Minibinder variants against the FAD assembly factor SdhE

The target is SdhE, an FAD assembly factor from Alphaproteobacteria, shown here as a sequence that may be one domain of the protein. SdhE proteins help attach the FAD cofactor to succinate dehydrogenase.

Target sequence: MTGLEGTSAGLDVRRKRNLYRAWHRGMREMDLLMGPFAEARLGDMSEEELDQFEALLDIPDQDLFSYITGTKEMPEDVRLPIYDTLLAFHGDLLKRG

The site is mostly helical. Target residues Leu32, Leu33, Phe65, Ile68, Leu87, Leu93 and Leu94 make it greasy, while Arg28, Glu29 and Lys95 add charge. Met27, Gly70, Thr71 and Gly97 lie in loops.

The binder is an 84-residue minibinder with three helices.

Starting design: EEEEEEAEEELRELERELRRIFRRRGYDDEAAEYARLLILFAFLGRRAGASPRAAAREARRYLGGALSDEELERIIARIMRARR

Modelled complex:
Amino acid sequence: MTGLEGTSAGLDVRRKRNLYRAWHRGMREMDLLMGPFAEARLGDMSEEELDQFEALLDIPDQDLFSYITGTKEMPEDVRLPIYDTLLAFHGDLLKRG
Amino acid sequence: EEEEEEAEEELRELERELRRIFRRRGYDDEAAEYARLLILFAFLGRRAGASPRAAAREARRYLGGALSDEELERIIARIMRARR
């Protein structure tokens, strides 16, 4: 049935590529940081949010680890609002008790 | 600058200690991955105000049974108290 496009909206090539990138960063802890977030949110991201997400994916894993642990501050010129959304996503999961 | 270097050294020392724990339990190949994942999830939980117990419950999904529930909760509580 070719009409399933309406029920599968958000599975365009750009979003599929970003989902693949999120799960294949090369370090498992980073896959688990990025992959579940991408699965939950890529379908609903605006084009502006996709631009930000791609920039987030371009951050080297070691830098991202340092930002999260606070040993290094994220520079203003690479500040990405979607990074705050990523933190909130995991924060909600980690507060379930 | 000295404060930043001390915080970094504390985090590196914590990572080394966790790697030793996993290696002693037979997870030599996974030790670096498990140590960093535990640190990462503990800090994500700390930023969100998660309890050590709740964060441990979620993090346990990814550590393959390498730590008991009690051990995991104690380690996460310790990480959440770190100055970094």
């Amino acid at each position: 049935m070719t009409g399933l496009e309406g029920t599968s909206a958000g599975l365009d090539v750009r979003r599929k590529r970003n989902l693949y990138r999120a799960w294949h960063r090369g370090m498992r802890e980073m896959d688990l940081l990025m992959g579940p977030f991408a699965e939950a949110r890529l379908g609903d991201m605006s084009e502006e949010e996709l631009d930000q997400f791609e920039a987030l994916l371009d951050i080297p894993d070691q830098d991202l680890f340092s930002y999260i642990t606070g040993t290094k501050e994220m520079p203003e010129d690479v500040r990405l609002p979607i990074y705050d959304t990523l933190l909130a996503f995991h924060g909600d999961l980690l507060k379930r008790g | 600058e000295e404060e930043e270097e001390e915080a970094e050294e504390e985090l590196r020392e914590l990572e080394r200690e966790l790697r030793r724990i996993f290696r002693r339990r037979g997870y030599d190949d996974e030790a670096a991955e498990y140590a960093r994942l535990l640190i990462l999830f503990a800090f994500l939980g700390r930023r969100a105000g998660a309890s050590p117990r709740a964060a441990a419950r979620e993090a346990r999904r990814y550590l393959g049974g390498a730590l008991s529930d009690e051990e995991l909760e104690r380690i996460i509580a310790r990480i959440m108290r770190a100055r970094r």

Helix 2 of the binder supplies most of the starting contacts. Its Leu37, Ile39, Leu40, Phe43 and Leu44 pack on the target, Glu33 pairs with target Arg28, and Arg36 pairs with target Glu29. Helix 1 reaches target Thr69 and Thr71 through Leu11. Helix 3 and the loop before it lie near target Leu94 and Lys95.

Everything said here about structure and binding is inferred by computation; none of it has been observed in an experiment. Each variant is compared with the parent, the best design so far, and replaces it only if it is predicted to bind better. The starting design is the first parent.

Problem: Does Arg36Lys + Leu40Ala + Arg47Ala do anything to binding at all?

Solution: Yes, it is predicted to weaken it. All three positions are on helix 2. In the parent, Arg36 forms a salt bridge with target Glu29 and a hydrogen bond to Gln62; Lys36 still lies against Glu29 and Phe65 but makes neither bond. Leu40 packs on target Glu29, Phe65 and Ile68, and Ala40 makes only slight contact there. Arg47 gives up its hydrogen bonds to the backbone of Tyr67 and Ile68. A likely reason is the loss of greasy surface and polar bonds together, though the swaps can't be separated. The parent stays.

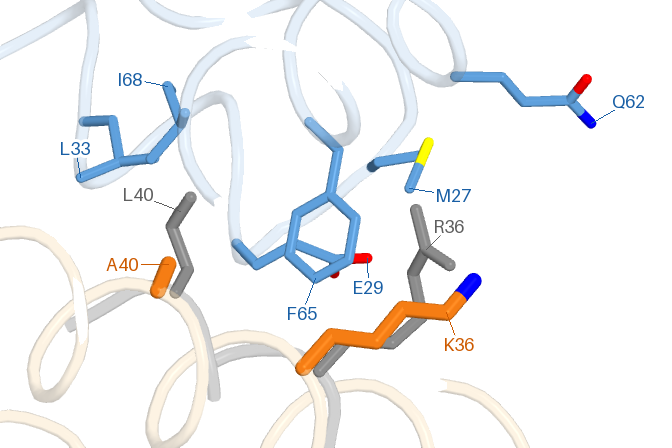
Close-up of Arg36Lys and Leu40Ala near target Met27, Glu29, Leu33, Gln62, Phe65 and Ile68, with the old side chains gray, the new ones orange and the target's residues blue. Only one of the repeated predictions is pictured each time, with dashes for its possible hydrogen bonds; some don't hold up in repeat predictions, and the text doesn't count them.

Problem: In which direction does Ala50Arg push binding?

Solution: Downward, by prediction. Position 50 is in the loop between helices 2 and 3, where Ala50 packs on target Leu94 and Lys95. Arg50 keeps both contacts and even adds a hydrogen bond to the backbone of Gly91, yet the variant still ranks below the parent. Nearby, Ala54 of the binder loses its packing on Lys95. One plausible reason is that a long, positive side chain is a poor neighbor for a lysine of the same charge. The parent keeps Ala50.

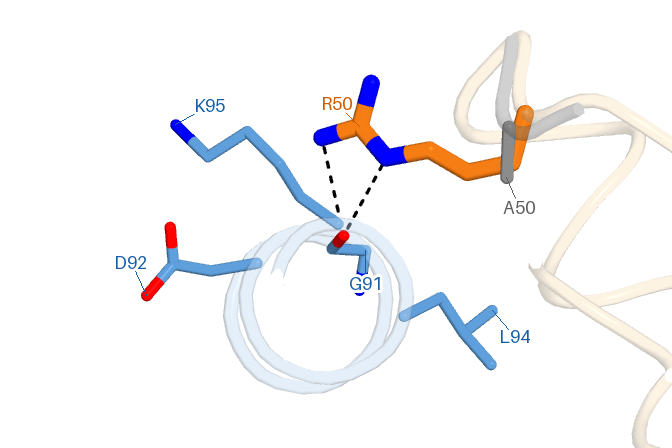
Close-up of Ala50Arg near target Gly91, Asp92, Leu94 and Lys95.

Problem: Hey, Leu44Ile: good idea or bad idea for binding?

Solution: Good idea; predicted affinity rises. Position 44 is on helix 2, where Leu44 packs on target Ile68 and His90. Ile44 keeps both and also reaches Leu87 and Leu94. Elsewhere, binder residues Phe41 and Ala55 now pack on Leu94, and Glu58 on Leu93. The two side chains are equally greasy and the same size, so the gain probably comes from isoleucine's different shape, which seems to suit this pocket. Ile44 is carried forward, and this variant becomes the parent.

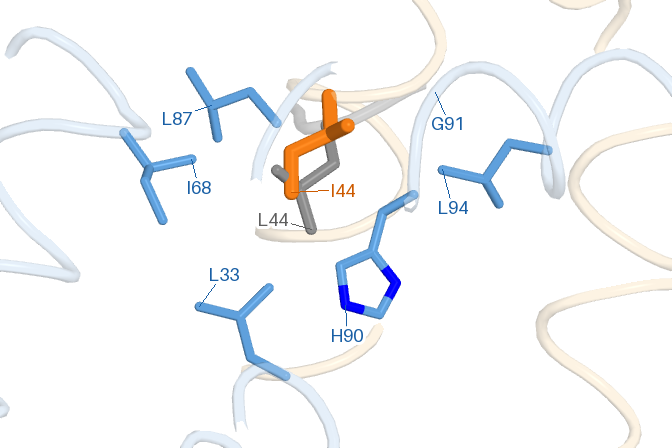
Close-up of Leu44Ile near target Leu33, Ile68, Leu87, His90, Gly91 and Leu94.

Problem: Does Arg47Ile do anything to binding at all?

Solution: Yes, the prediction is that it weakens it. In the current parent, Arg47 on helix 2 makes a hydrogen bond to the backbone of target Ile68 and packs on Leu87. Ile47 makes no such bond and has only slight contact with either residue. Neighbors shift too: Ile44 no longer packs on Ile68 or Leu87, and Phe41 leaves Leu94, although the backbone of Ala48 gains a hydrogen bond to Lys95. The disturbed packing around Ile44 may matter as much as the lost bond; the contacts don't settle it. Arg47 stays in the parent.

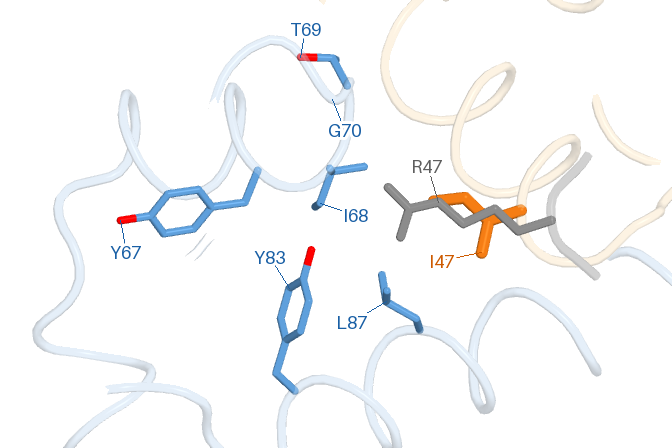
Close-up of Arg47Ile near target Tyr67, Ile68, Thr69, Gly70, Tyr83 and Leu87.

Problem: In which direction does Glu8Arg + Ala54Ser + Ala55Val push binding?

Solution: Nowhere; it is predicted to stay put. On helix 1, Glu8 only grazes target Thr71, while Arg8 packs on it and makes a hydrogen bond to its backbone. At the start of helix 3, Ser54 keeps the packing on Lys95 and adds a hydrogen bond to the backbone of Leu94, along with contact to Gly97. Val55 still packs on Leu94, but the backbone-to-backbone hydrogen bond that Ala55 shared with it is gone. Gains and losses may cancel, which is only an inference. None of the swaps is kept.

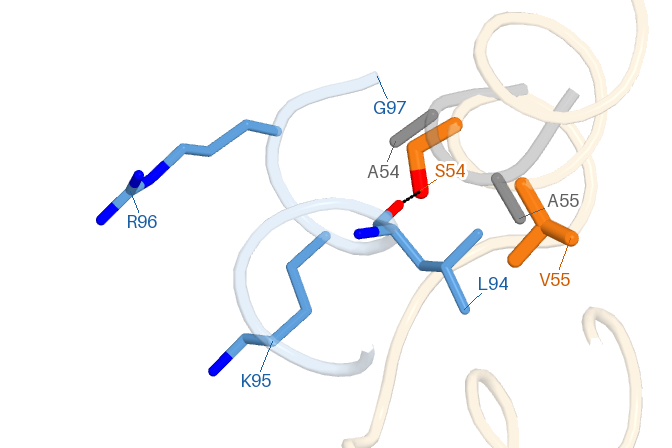
Close-up of Ala54Ser and Ala55Val near target Leu94, Lys95, Arg96 and Gly97.

Problem: Hey, Glu15Leu: good idea or bad idea for binding?

Solution: Neither, really. Predicted binding holds steady. Position 15 is on helix 1, and neither Glu15 nor Leu15 makes any steady contact with the target. Trading a negative charge for a greasy side chain is a big chemical change, but away from the interface it has little to act on. The parent keeps Glu15.

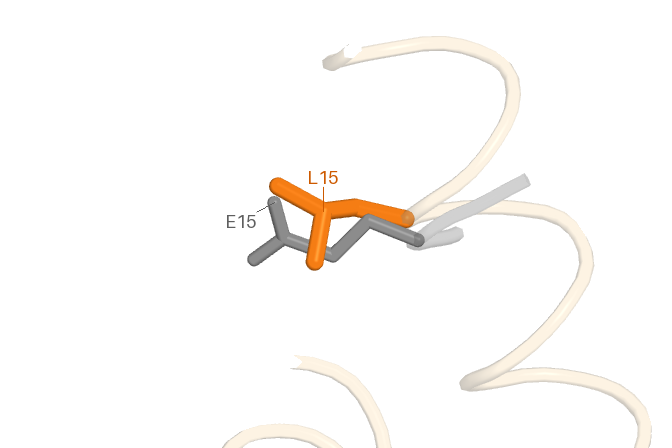
Close-up of Glu15Leu, with no target residue close enough to be drawn.

Problem: Does Glu8Arg + Ala32Leu + Ala54Ser do anything to binding at all?

Solution: Yes, it is predicted to strengthen it. Arg8 again packs on target Thr71 and makes a hydrogen bond to its backbone, where Glu8 only grazed it. Ser54 keeps Ala54's packing on Lys95 and adds hydrogen bonds to the backbone of Leu94 and Lys95. Position 32, on helix 2, has no steady target contact before or after. The new polar bonds are a reasonable explanation, but the swaps came together, so no single one can take the credit. All three are carried forward in the new parent, alongside Ile44.

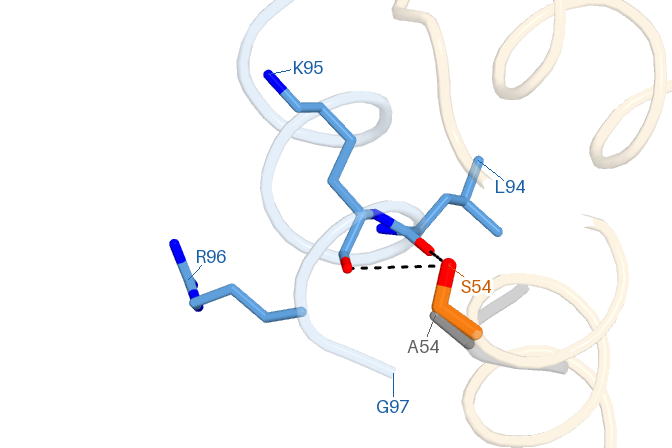
Close-up of Ala54Ser near target Leu94, Lys95, Arg96 and Gly97.

Problem: In which direction does Ile39Leu push binding?

Solution: Nowhere, according to the prediction. Ile39 on helix 2 packs on target Phe65, and Leu39 does the same. Both side chains are greasy and of equal size, so the contact with the aromatic ring probably survives the change of shape. The parent keeps Ile39.

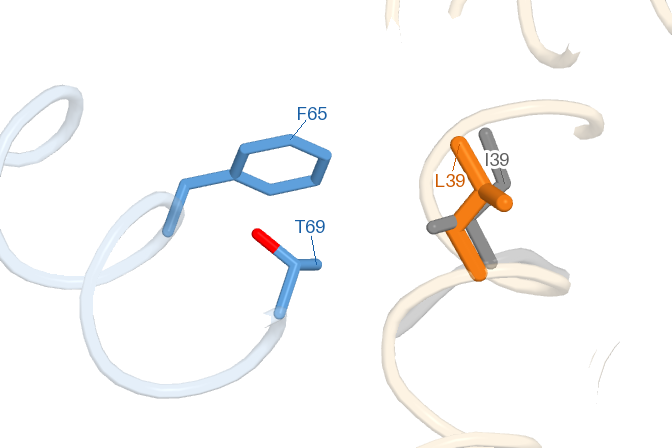
Close-up of Ile39Leu near target Phe65 and Thr69.

Problem: Hey, Ile44Trp: good idea or bad idea for binding?

Solution: Bad idea; predicted binding drops by a large margin. Trp44 actually touches more of the target than Ile44 does, adding Leu33 and Leu86 while holding on to Ile68, Leu87 and His90. But it loses Leu94, and the damage spreads to helix 3: Ala55 loses both its packing on Leu94 and its backbone hydrogen bond, and Ser54 loses its bond to the backbone of Lys95. The likely reason is size, with the bulky ring system disturbing how the neighboring parts fit. Ile44 remains in the parent.

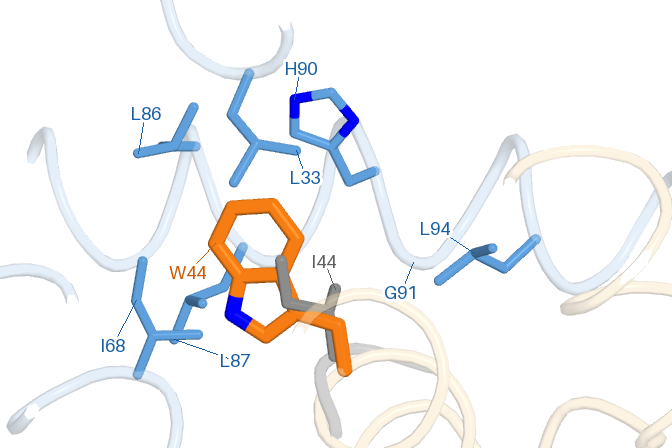
Close-up of Ile44Trp near target Leu33, Ile68, Leu86, Leu87, His90, Gly91 and Leu94.

Problem: Does Ala7Ser + Arg47Ala + Glu58Tyr do anything to binding at all?

Solution: Not really; the prediction is neutral. Position 7 on helix 1 has no steady target contact either way. Ala47 gives up Arg47's hydrogen bond to the backbone of target Ile68 and its packing on Leu87. On helix 3, Tyr58 keeps Glu58's packing on Leu93 and Leu94 and adds Gly97. The larger, aromatic Tyr58 may make up for what is lost at position 47, but a bundle can't show that. The parent stays as it is.

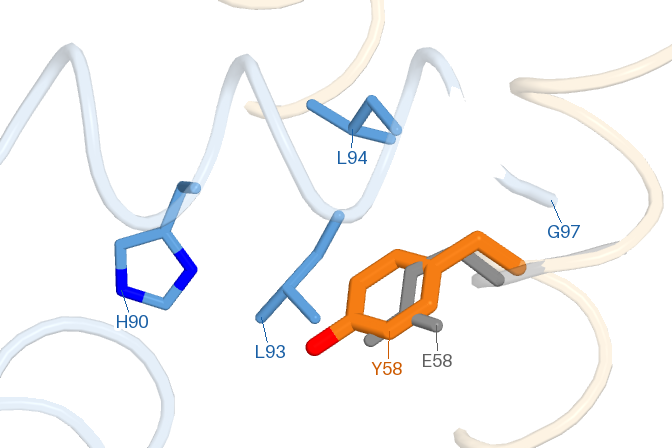
Close-up of Glu58Tyr near target His90, Leu93, Leu94 and Gly97.

Problem: In which direction does Phe43Val + Ala55Val + Gly65Asp push binding?

Solution: Downward, as modelled. Phe43 on helix 2 packs on target Thr69, while the smaller Val43 has only slight contact with it. Val55 on helix 3 still packs on Leu94 but lacks Ala55's backbone hydrogen bond. Position 65, in a loop, has no steady target contact before or after. Along helix 2, Arg36 loses its salt bridge with Glu29 and Ile39 its packing on Phe65. Lost aromatic bulk at position 43 may contribute, though the swaps aren't separated. None is carried forward.

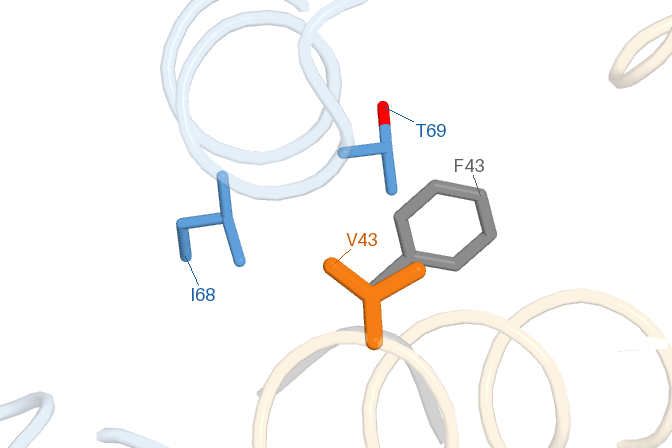
Close-up of Phe43Val near target Ile68 and Thr69.

Problem: Hey, Arg84Lys: good idea or bad idea for binding?

Solution: Neither; predicted binding holds level. Arg84 is the binder's last residue, and it makes a hydrogen bond to the backbone of target Gly70. Lys84 keeps the positive charge but makes no steady contact. The lost bond seems to count for little, perhaps because it sits at the very end of the chain. The parent keeps Arg84.

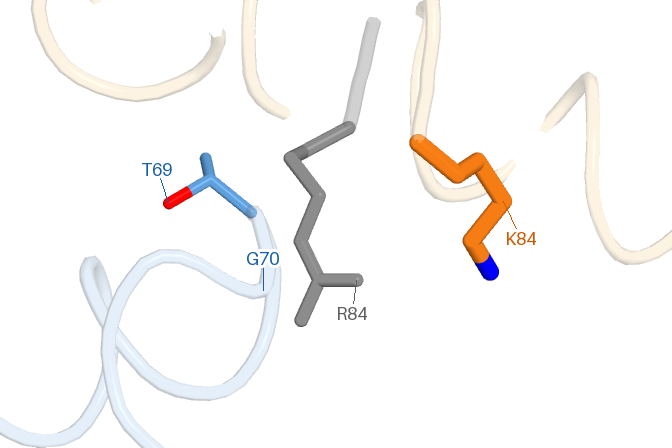
Close-up of Arg84Lys near target Thr69 and Gly70.

Problem: Does Arg47Lys do anything to binding at all?

Solution: Not really, it is predicted to be neutral. Lys47 keeps the positive charge of Arg47 but loses the hydrogen bond to the backbone of target Ile68 and the packing on Leu87, leaving no steady contact. So losing that bond doesn't by itself lower the prediction, and it can't be the whole story behind the weaker Arg47Ile variant, which was built on an earlier parent. Arg47 stays.

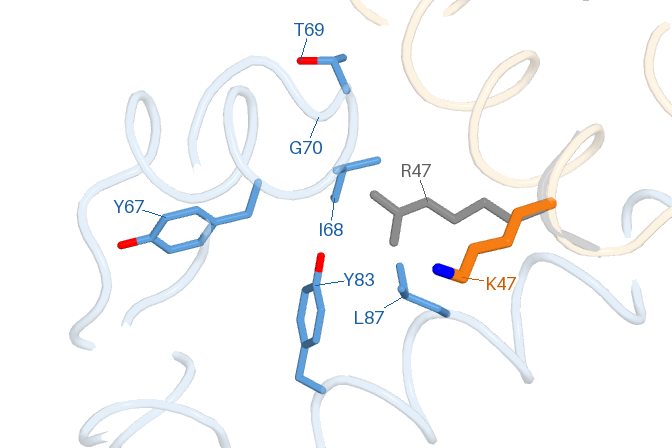
Close-up of Arg47Lys near target Tyr67, Ile68, Thr69, Gly70, Tyr83 and Leu87.

Problem: In which direction does Gly49Tyr + Ala50Asp + Ala55Ile push binding?

Solution: Downward, and by a lot, in the prediction. In the parent, Gly49 grazes target Lys95, Ala50 packs on Leu94 and Lys95, and Ala55 holds Leu94 through packing and a backbone hydrogen bond. For this variant the model doesn't settle on a trustworthy placement against the target, so its new contacts can't be read. All three swaps put larger side chains into a closely packed corner, and crowding is a fair guess. Which swap matters most is unknown. The parent is unchanged.

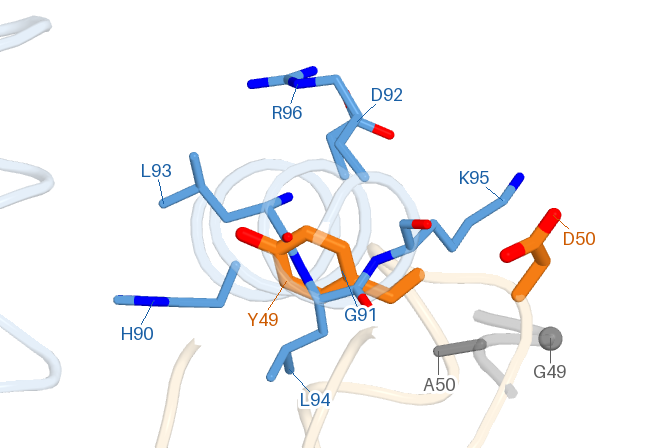
Gly49Tyr and Ala50Asp, with the variant laid onto the earlier design's pose, near target His90, Gly91, Asp92, Leu93, Leu94, Lys95 and Arg96.

Problem: Hey, Arg47Leu: good idea or bad idea for binding?

Solution: Neither, really; the predicted affinity doesn't move. Leu47 loses Arg47's hydrogen bond and its packing on target Leu87, keeping only slight contact with Ile68. Phe41, also on helix 2, gains packing on Leu32. A greasy side chain is thus tolerated here in leucine's shape, whereas isoleucine, tested on the earlier parent, looked worse. The contacts don't fully explain the difference. Arg47 stays in the parent.

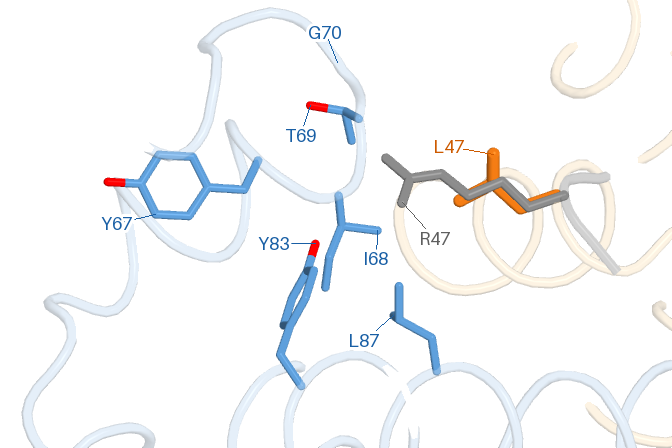
Close-up of Arg47Leu near target Tyr67, Ile68, Thr69, Gly70, Tyr83 and Leu87.

Problem: Does Ala55Gly do anything to binding at all?

Solution: Yes, it weakens it, according to the prediction. Ala55 on helix 3 packs on target Leu94 and shares a backbone-to-backbone hydrogen bond with it. Gly55 has only slight contact with Leu94, and the bond is gone. Glycine has no side chain beyond a hydrogen, so the missing methyl group probably leaves Leu94 less well covered. Arg84 also loses its bond to Gly70, though that loss looked harmless in the Arg84Lys variant. The parent keeps Ala55.

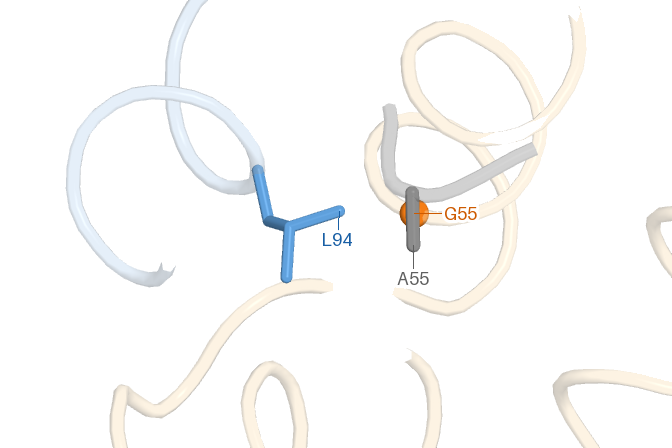
Close-up of Ala55Gly near target Leu94.

Problem: In which direction does Leu40Ile + Phe41His + Phe43Asn push binding?

Solution: Sharply downward, by prediction. All three positions are on helix 2. Ile40 keeps target Phe65 and gains Glu29 and Leu33, but leaves Met30 and Ile68. His41 only brushes Leu94, where Phe41 packed on it. Asn43 still packs on Thr69. On helix 3, Ala55 loses its packing and its bond with Leu94. Replacing two greasy aromatics with polar side chains probably suits this surface poorly, but the shares can't be divided. None of the swaps is kept.

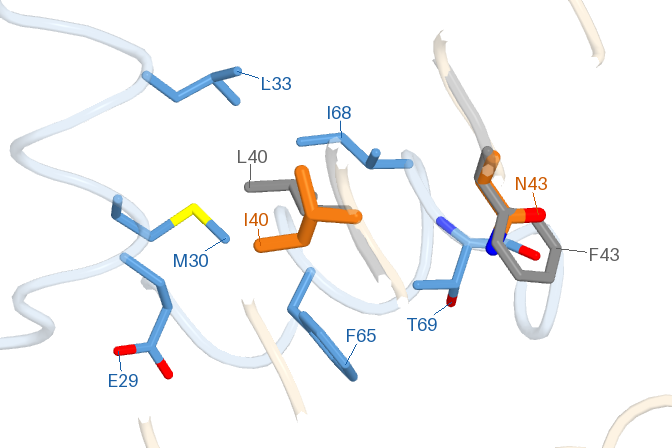
Close-up of Leu40Ile and Phe43Asn near target Glu29, Met30, Leu33, Phe65, Ile68 and Thr69.

Problem: Hey, Arg36Lys + Arg47Val + Ala48Val: good idea or bad idea for binding?

Solution: Bad idea; predicted binding falls a long way. Lys36 still packs on target Glu29 but loses Arg36's salt bridge and its contacts with Met27 and Phe65. Val47 has only slight contact with Ile68 and Leu87. Val48 packs on Leu87 and Gly91 but gives up Ala48's contact with Lys95. Ile44 also loses Ile68, and Phe41 loses Leu94. Weaker anchoring at position 36 and added bulk at position 48 are both plausible causes, and neither is isolated. The parent survives unchanged.

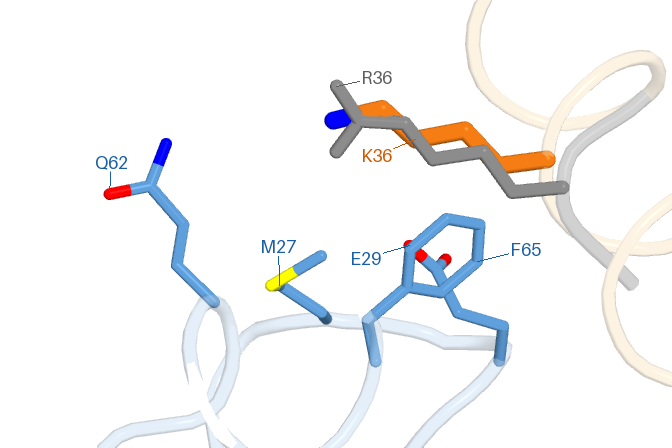
Close-up of Arg36Lys near target Met27, Glu29, Gln62 and Phe65.

The best design overall is therefore the last parent: the starting design with Glu8Arg, Ala32Leu, Leu44Ile and Ala54Ser. It is predicted to bind better than the start, with a confidently modelled interface.

Final design: EEEEEEAREELRELERELRRIFRRRGYDDEALEYARLLILFAFIGRRAGASPRSAAREARRYLGGALSDEELERIIARIMRARR

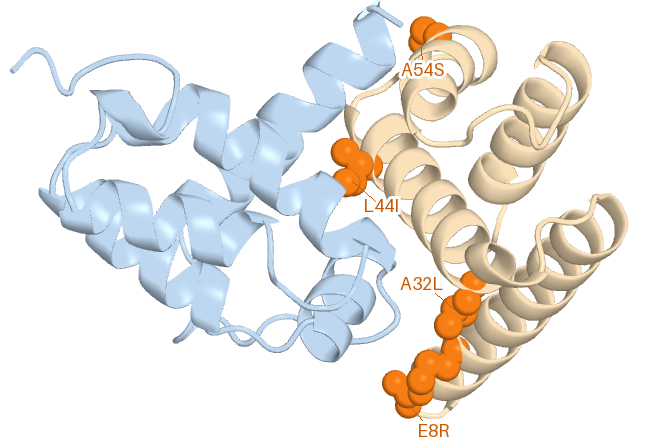
The whole final complex, with the target pale blue, the binder pale orange and the side chains that differ from the start shown as orange spheres.

What does this target want from a binder? The predictions favor a greasy helix 2 laid against target Phe65, Ile68, Leu87 and Leu94. Position 44 gives the clearest lesson, since its swaps were tested alone: isoleucine is favored over leucine, and tryptophan is strongly disfavored. At position 39, isoleucine and leucine do equally well. Keeping Leu40, Phe41 and Phe43 looks prudent, because every variant that changed them is predicted to be weaker, though always with other swaps present.

Around target Leu94 and Lys95, the predictions favor small side chains. Ala55 outranks glycine in a direct test, and larger residues there never appeared in an improved variant. Ala50 is preferred to arginine. Ser54, which can bond to the target's backbone, belongs to a successful set, as does Arg8 beside Thr71, but neither was tested alone.

For charge, Arg36 opposite target Glu29 seems worth keeping; both variants with lysine there fell, again in company. Arg47 and Arg84 look more replaceable: lysine is neutral at both, and leucine is neutral at 47, though isoleucine at 47 is best avoided. Finally, more contacts don't guarantee a better prediction. Arg50 and Trp44 each gained some and still ranked lower, so a new side chain should be judged by what it does to its neighbors as well as by what it touches.